# Nanobody edits against archaeal Rpo11

The target was Rpo11, a subunit of the DNA-directed RNA polymerase of a Thermoprotei archaeon, and the binder was a 114-residue nanobody.

Target sequence: MKIRILERNERSMKFEVIGEGHTFCNLLRDFLIRNPDVEFAAYRIDHPLVSNPIFYLRTKESKPEDALKKAAEEIIKALEVFKSNFMKILKQSE

Starting nanobody: QVQLQESGGGLVQAGGSLRLSCAASGSIGTIDFMGWYRQAPGKQREFVAISDDGGAQYAGSVKGRFTISRDNAKNTVYLQMNSLEPEDTAVYYCNVITTSAEYWGQGTQVTVSA

Predicted structure:
């Protein structure tokens, strides 16, 4: 996965998510919109087989990149919780 | 240039319904997103809804009552507003984000009486 910034303003950012599709974009969007400072987060994929997703993020007060970093950190936390709980189950079944 | 024309506003009693529409015309190019904002008297503009390829997003205050839809062949976005409340009274603005720019409509008044 690569990210390419297409436009960047004080309260908005447009970027490509190269090598991903609906699965990652829905996940990222869902975590972004949990932040009350995120006004909206939206994406489109013109041609899923040949086009990269275009993502647009608008914030109310903070910088868009800070909202994006926070969403990424929350995704990591969610995955760490999954990993920890799964490892617990494996130890219990020994 | 791009022109946005909202329609469908008006006066309605609480509990009623309205359907807004916004048609984009002119040298549009590729439209990335279409959505709706509103501004009540003495308040800041607030997000209402946006349509994207992952579905739709709504402000918490309208979720479950409002439905956004889009007709890409007509470059038109709709907002179905059900179970309207006096707090929904505002000027509703169409918002279009293209590959190159962001556009706003002139607004349509929605008034919900008790």
């Amino acid at each position: 996965m690569k990210i390419r910034i297409l436009e960047r303003n004080e309260r908005s950012m447009k970027f490509e998510v190269i090598g991903e599709g609906h699965t990652f974009c829905n996940l990222l969007r869902d975590f972004l919109i949990r932040n009350p400072d995120v006004e909206f987060a939206a994406y489109r994929i013109d041609h899923p087989l040949v086009s990269n997703p275009i993502f647009y993020l608008r914030t109310k007060e903070s910088k868009p990149e800070d909202a994006l970093k926070k969403a990424a950190e929350e995704i990591i936390k969610a995955l760490e919780v999954f990993k920890s709980n799964f490892m617990k189950i494996l130890k219990q079944s020994e | 240039q791009v022109q946005l024309q909202e329609s469908g506003g008006g006066l309605v009693q609480a509990g009623g319904s309205l359907r807004l529409s916004c048609a984009a015309s002119g040298s549009i190019g590729t439209i990335d997103f279409m959505g709706w904002y509103r501004q009540a008297p003495g308040k800041q503009r607030e997000f209402v809804a946006i349509s994207d390829d992952g579905g739709a997003q709504y402000a918490g205050s309208v979720k479950g009552r409002f439905t956004i839809s889009r007709d890409n062949a007509k470059n038109t976005v709709y907002l179905q507003m059900n179970s309207l409340e006096p707090e929904d009274t505002a000027v509703y603005y169409c918002n279009v984000i293209t590959t190159s720019a962001e556009y706003w409509g002139q607004g349509t008044q929605v008034t919900v009486s008790a």

Numbering runs sequentially along each chain, without an antibody scheme. The site centred on the target's strand from Glu39 to Arg44 and the loop residues Ile45 and Asp46. Beside these lay strand residues Lys14, Ile54, Tyr56 and Arg58, and a helix bearing His22, Asn26, Arg29 and Ile33.

All structures and binding outcomes here were predicted from models of the complex, not measured. Each trial was made on, and compared with, the best design so far, called the template.

## Trial 1: F33M

F33M, in CDR1, ranked worse. The binder's Phe33 had rested against the target's Ala42, Tyr43, Arg44 and Tyr56, and the methionine variant could not be placed reliably. A flexible chain probably fills this patch less well than a flat ring.

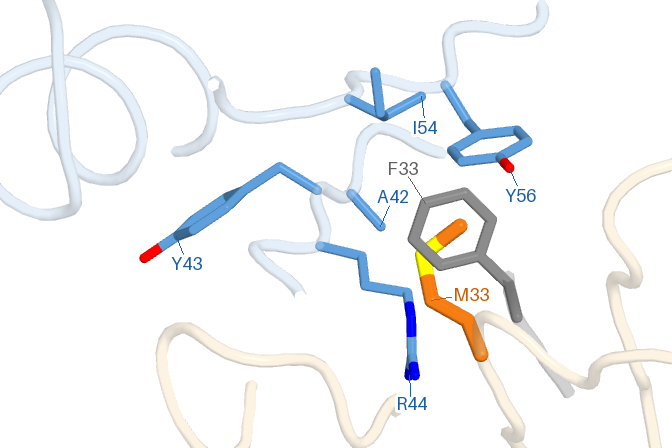
F33M beside target Ala42, Tyr43, Arg44 and Tyr56, with the old side chain gray, the new one orange and target residues blue. Each close-up shows one of several predicted models, with close polar atoms joined by dashes; the description keeps to bonds found in a majority of the models.

## Trial 2: T30W

T30W, also in CDR1, left the ranking about level and was not kept. Threonine had only grazed the target's Arg44, whereas tryptophan lay against Arg44 and Asp46. Extra contact at this charged edge brought no evident benefit.

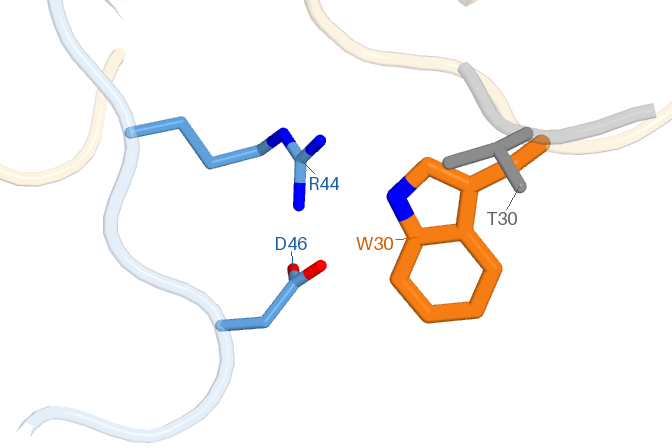
T30W near target Arg44 and Asp46.

## Trial 3: G54P

The calculation was indifferent to G54P in CDR2, so glycine stayed. Its backbone hydrogen bond to the target's Arg29 gave way to proline contacts with Asn26, Arg29 and Tyr43. The backbone of binder Ala56 gained a bond to Arg29, perhaps offsetting the loss.

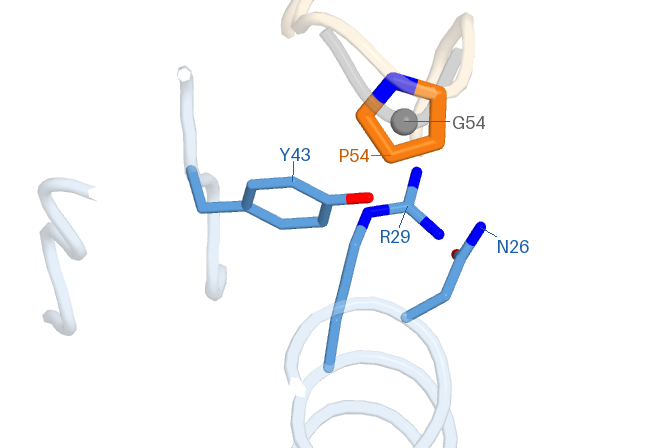
G54P near target Asn26, Arg29 and Tyr43.

## Trial 4: G54H

G54H ranked far worse, and no dependable binding arrangement emerged. Since compact proline had been tolerated, the likely problem was fitting a larger ring beside the target's helix, rather than the loss of glycine itself.

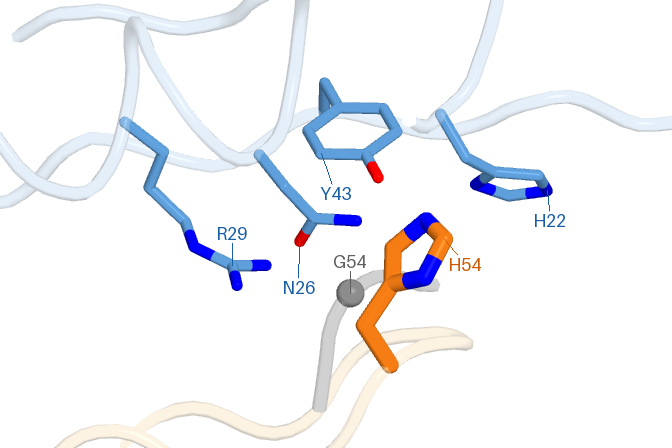
G54H near target His22, Asn26, Arg29 and Tyr43.

## Trial 5: Q57V

Q57V, in CDR2, made little difference to the ranking and was set aside. Valine kept glutamine's contacts with the target's Arg29 and Ile33 but could not hydrogen-bond to the Ala41 backbone. Bonds from binder Tyr37 to target Glu39 and binder Gly54 to target Arg29 also disappeared, without apparent cost.

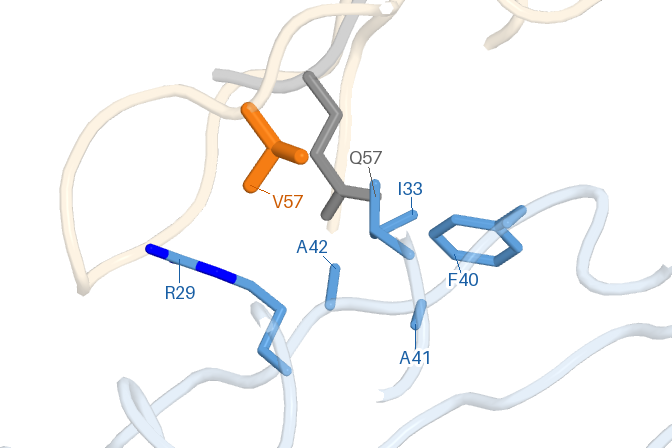
Q57V near target Arg29, Ile33 and Ala41.

## Trial 6: F33Q

F33Q was strongly disfavored by the calculation, which left the binder's position uncertain. Glutamine put a polar amide where the ring had covered the target's Ala42 and Tyr56, plausibly a poorer match than nonpolar methionine.

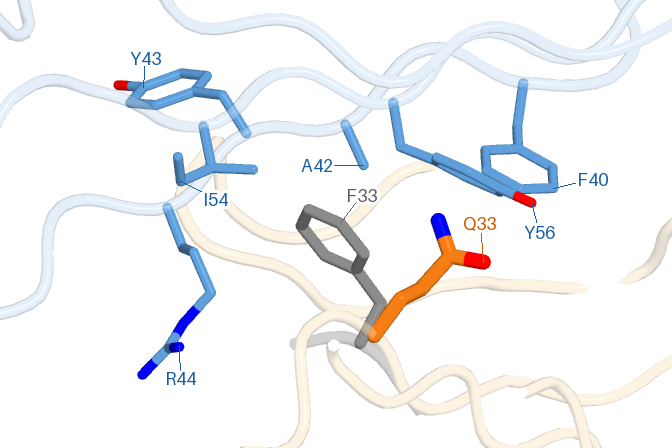
F33Q, laid onto the template's pose, near target Ala42, Arg44 and Tyr56.

## Trial 7: D52S

D52S, in CDR2, ranked better and became the template. Aspartate's salt bridge to the target's Arg29 became a serine hydrogen bond, while the contact with Ala42 and the bond to the Tyr43 backbone survived. The binder's Ile50 now reached target Ala42, its Asp53 met His22, and its Gly55 backbone bonded to Arg29. A small, neutral side chain may have let the loop settle closer, at less cost than burying a charge.

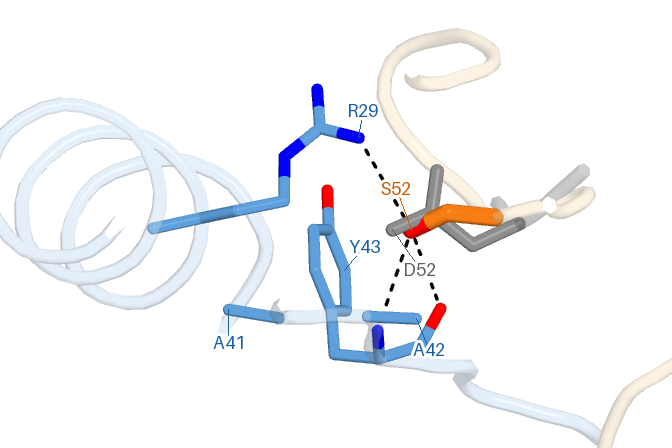
D52S near target Arg29, Ala42 and Tyr43.

## Trial 8: G55P

The calculation disfavored G55P in CDR2. Proline retained glycine's backbone bond to the target's Arg29 and added side-chain contact with it. However, binder Gly54 lost its own bond to Arg29 and binder Asp53 left target His22, suggesting that this version of the loop accommodated the rigid ring poorly.

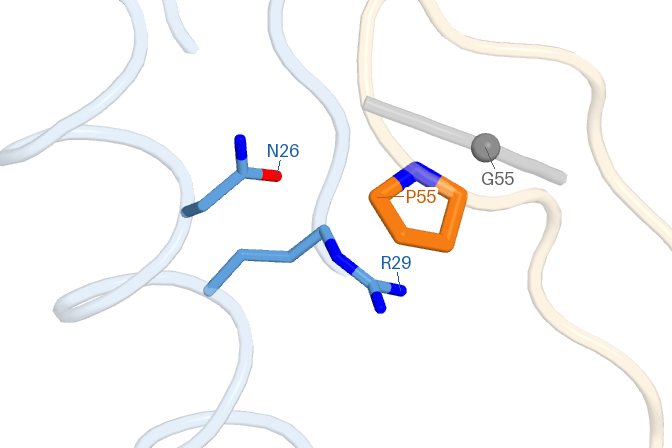
G55P near target Asn26 and Arg29.

## Trial 9: I50M

I50M, in CDR2, ranked worse. Isoleucine had touched the target's Phe40 and Ala42, but methionine reached only Phe40. Binder Asp53 also lost its packing against target His22 and Tyr43, and framework Phe47 left target Glu39. The branched side chain probably seated the binder better on the strand.

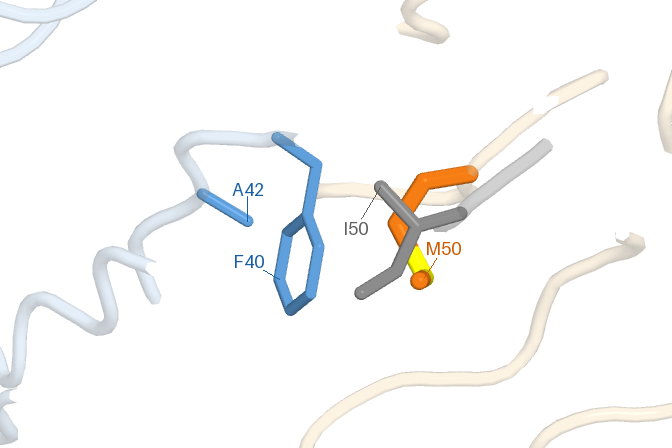
I50M near target Phe40 and Ala42.

## Trial 10: G54W

G54W was heavily disfavored. Glycine had bonded to the target's Arg29 through its backbone, while tryptophan yielded no trustworthy model of the complex. As with histidine, crowding was the likely cause.

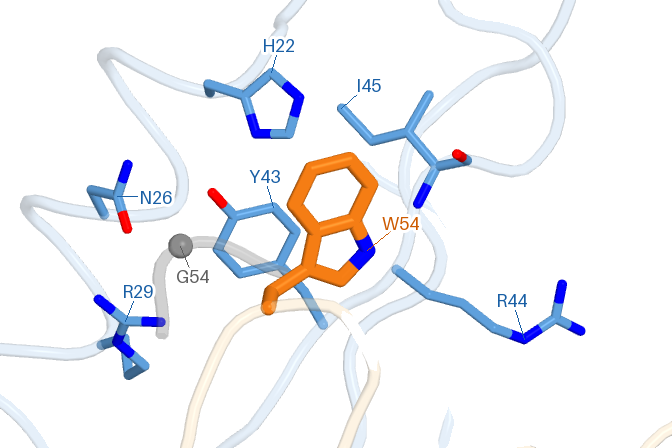
G54W near target His22, Asn26, Arg29 and Tyr43.

## Trial 11: D32V

D32V, in CDR1, ranked far worse, with no convincing placement on the target. Aspartate had formed salt bridges with the target's Lys14 and Arg44. Valine's side chain cannot make polar bonds, which probably suited these charged surroundings badly.

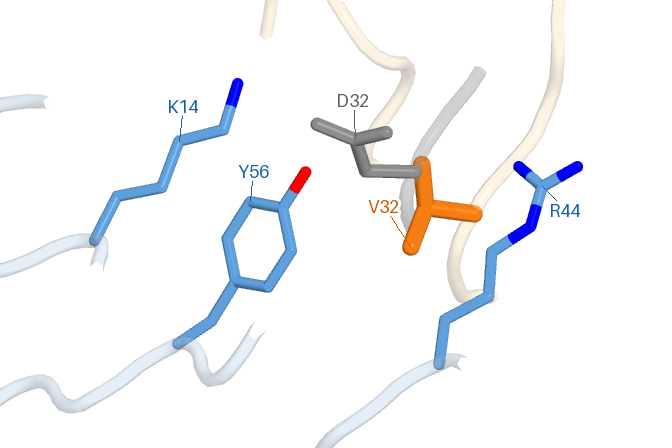
D32V near target Lys14 and Arg44.

## Trial 12: D32Q, A56D and Q57N

Together, D32Q, A56D and Q57N were favored by the calculation, and all were carried forward. Gln32 replaced aspartate's salt bridges with a hydrogen bond to the target's Lys14. In CDR2, Asp56 bonded through its backbone to target Arg29, which alanine had only brushed. Asn57 kept glutamine's contact with target Phe40 and bond to the Ala41 backbone, but gave up Ile33 and the Glu39 backbone.

Elsewhere, binder Ile50 gained target Tyr56, Tyr37 left target Glu39, and Thr99 lost its bond to target Lys14. Framework Arg70 came near the like-charged target Arg44. The gain could not be assigned to any one edit.

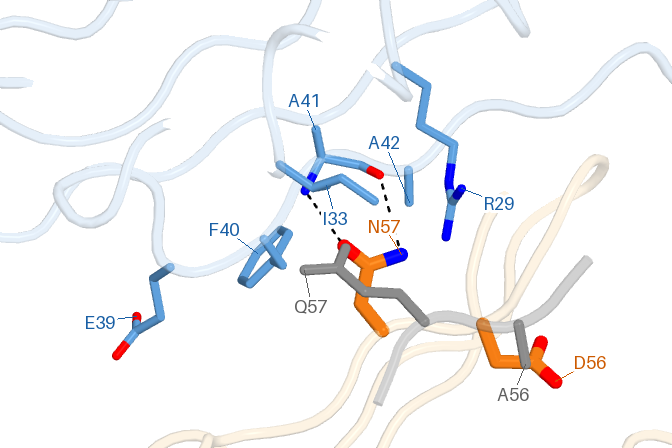
Q57N and A56D near target Arg29, Phe40 and Ala41.

## Trial 13: Q32H

Q32H ranked about even with the template, which kept glutamine. Histidine exchanged the bond to the target's Lys14 for one to Asp46 and leaned on Ile54, while binder Thr98 also let go of Lys14. The position seemed to accept different polar partners.

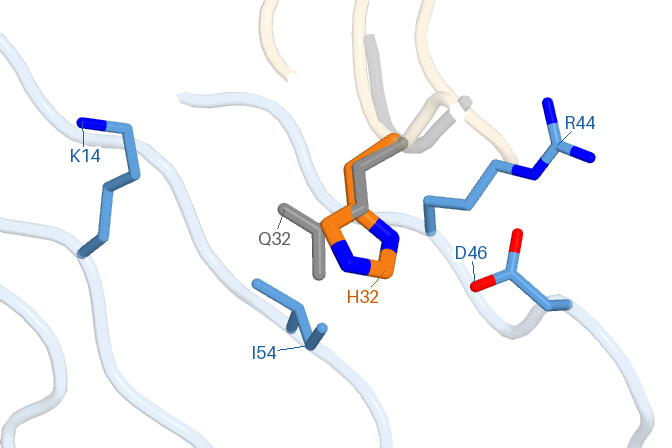
Q32H near target Lys14, Asp46 and Ile54.

## Trial 14: F33V

F33V was disfavored. In this template, phenylalanine spanned the target's Ala42, Tyr43, Arg44, Ile54 and Tyr56, whereas valine scarcely reached Ala42 and Tyr56. Binder Gln32 switched from target Lys14 to Arg44, Asp46 and Tyr56, and binder Ile50 lost Ala42 and Tyr56. Valine was probably too small to replace the ring.

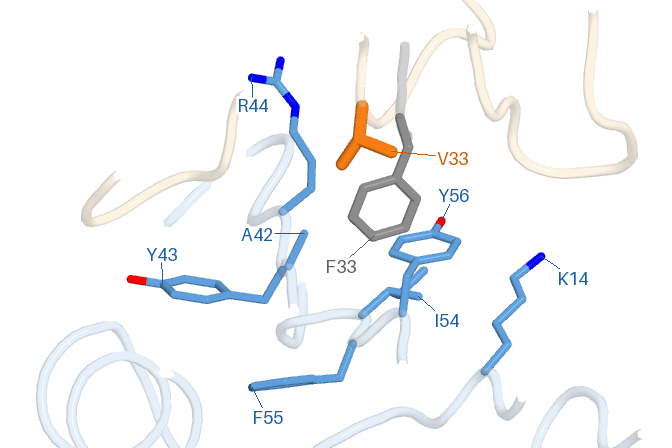
F33V near target Ala42, Arg44, Ile54 and Tyr56.

## Trial 15: I50V, G55T and D56N

The combination of I50V, G55T and D56N ranked far worse and gave no credible docking. The binder's Ile50 had contacted the target's Phe40, Ala42 and Tyr56, and its Gly55 and Asp56 backbones had bonded to Arg29. Shorter nonpolar reach, a branched residue in the loop or the lost negative charge could each have contributed.

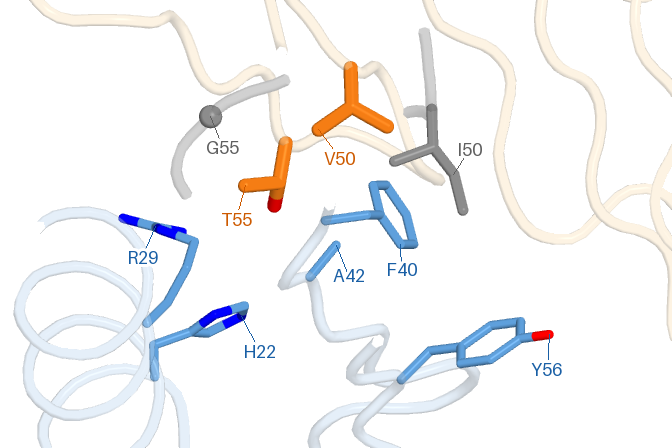
I50V and G55T near target Arg29, Phe40, Ala42 and Tyr56.

## Trial 16: I31K, S52V and D53P

The calculation strongly disfavored I31K, S52V and D53P together, and the binder shifted on the target. In CDR1, Lys31 kept isoleucine's backbone bond to target Arg44 and added bonds to the Ile45 and Asp46 backbones. Val52 still touched target Ala42 but lost serine's bond to the Tyr43 backbone.

Pro53 held no lasting contact, whereas aspartate had lain against target His22, Tyr43 and Arg44, paired backbone to backbone with Tyr43, and bonded to the Ile45 backbone. Losing these strand bonds was a plausible cause, though no edit was tested alone.

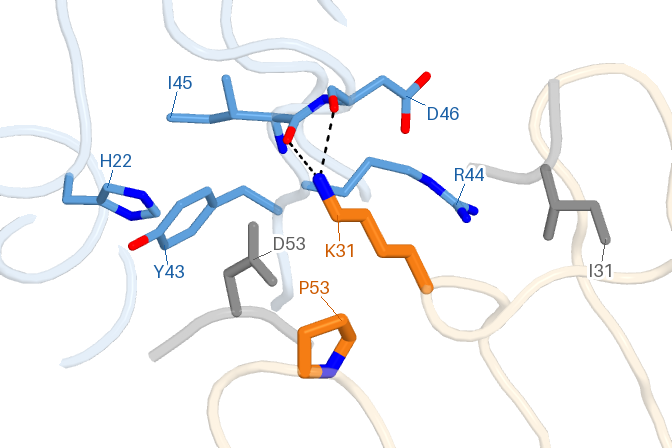
D53P and I31K near target Tyr43, Arg44, Ile45 and Asp46.

## Trial 17: F33Y

F33Y ranked worse. Tyrosine kept most of phenylalanine's contacts and hydrogen-bonded to the backbone of the target's Ile54 instead of packing against that residue. Binder Tyr37 regained target Glu39, but binder Ile50 lost target Ala42 and Tyr56. Making room for the hydroxyl may have disturbed the neighbouring packing.

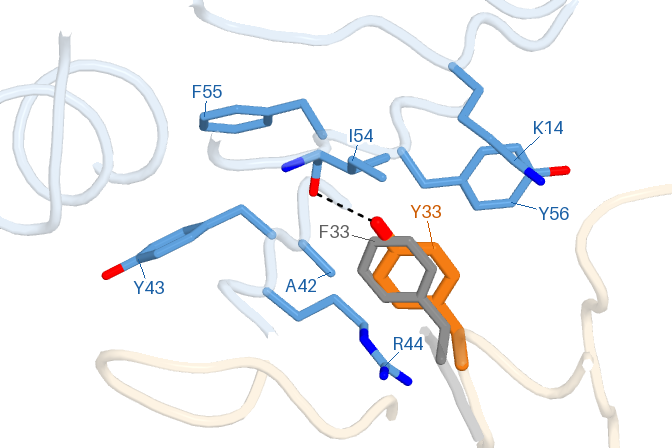
F33Y near target Ala42, Ile54 and Tyr56.

## Trial 18: E102Q

E102Q, in CDR3, was neither favored nor disfavored, and was not adopted. Glutamate had bridged to the target's Arg58 in the starting design, but by now only skimmed Tyr56. Glutamine made no consistent contact, so apparently little was at stake.

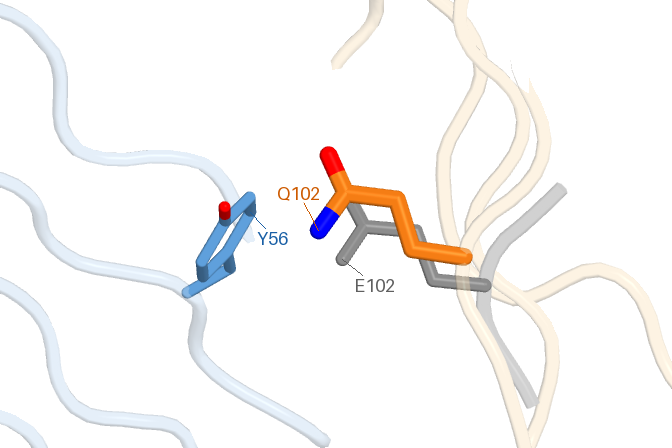
E102Q near target Tyr56.

## Trial 19: G55P

G55P, tried on the current template, ranked better and was kept. Proline lay against the target's Arg29 in place of glycine's backbone bond, while binder Ile50 lost target Ala42 and binder Asp53 lost His22. The contacts did not explain the reversal from trial 8. The loop now carried Asp56, whose backbone held Arg29, and Asn57, so stiffening it may have become useful.

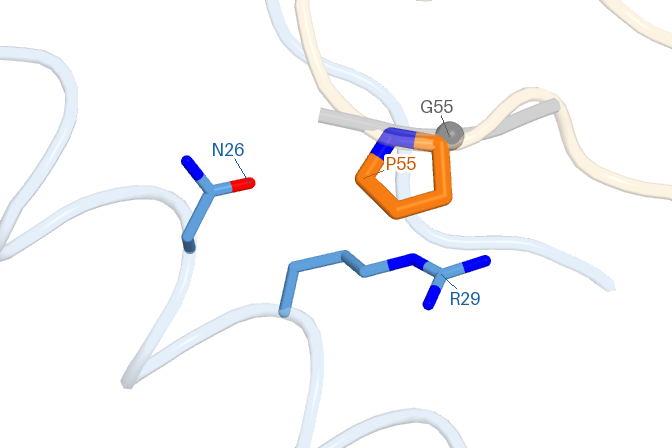
G55P beside target Asn26 and Arg29.

## The final design

The best design carried D32Q, D52S, G55P, A56D and Q57N. It ranked far better than the start, with a confidently predicted interface.

Final nanobody: QVQLQESGGGLVQAGGSLRLSCAASGSIGTIQFMGWYRQAPGKQREFVAISSDGPDNYAGSVKGRFTISRDNAKNTVYLQMNSLEPEDTAVYYCNVITTSAEYWGQGTQVTVSA

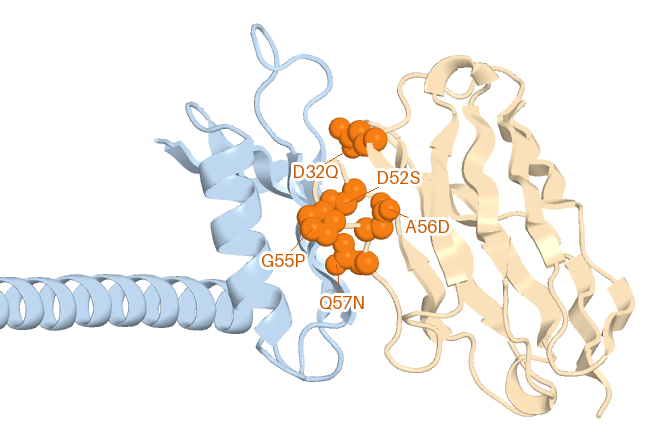
The final complex, with the target pale blue, the binder pale orange and the changed side chains as orange spheres.

## What the target wants from a binder

The predictions favored nonpolar cover over the target's Phe40, Ala42 and Tyr56. Binder position 33 did best with phenylalanine, which outranked methionine, glutamine, valine and tyrosine. At position 50, isoleucine was preferred to methionine. Framework Phe47 and CDR3 Ile97 completed this cover, though neither was varied.

Along the target's strand, the favored designs had CDR2 hydrogen-bonding to the backbone: Ser52 and Asp53 to Tyr43, Asp53 to Ile45, and Asn57 to Ala41. Small, neutral serine was preferred to aspartate at 52, while 57 also tolerated valine in the starting design. Beside the target's Arg29, the predictions favored a compact residue at binder position 54 and rejected bulky aromatic rings. Proline at 55 helped only once Gln32, Asp56 and Asn57 were present.

Near the target's Lys14 and Arg44, binder position 32 did well with a polar side chain, charged or not, and poorly with valine. Overall, the predictions favored close fit and bonds to the target's backbone over salt bridges, and gave no reward for added bulk at binder position 30.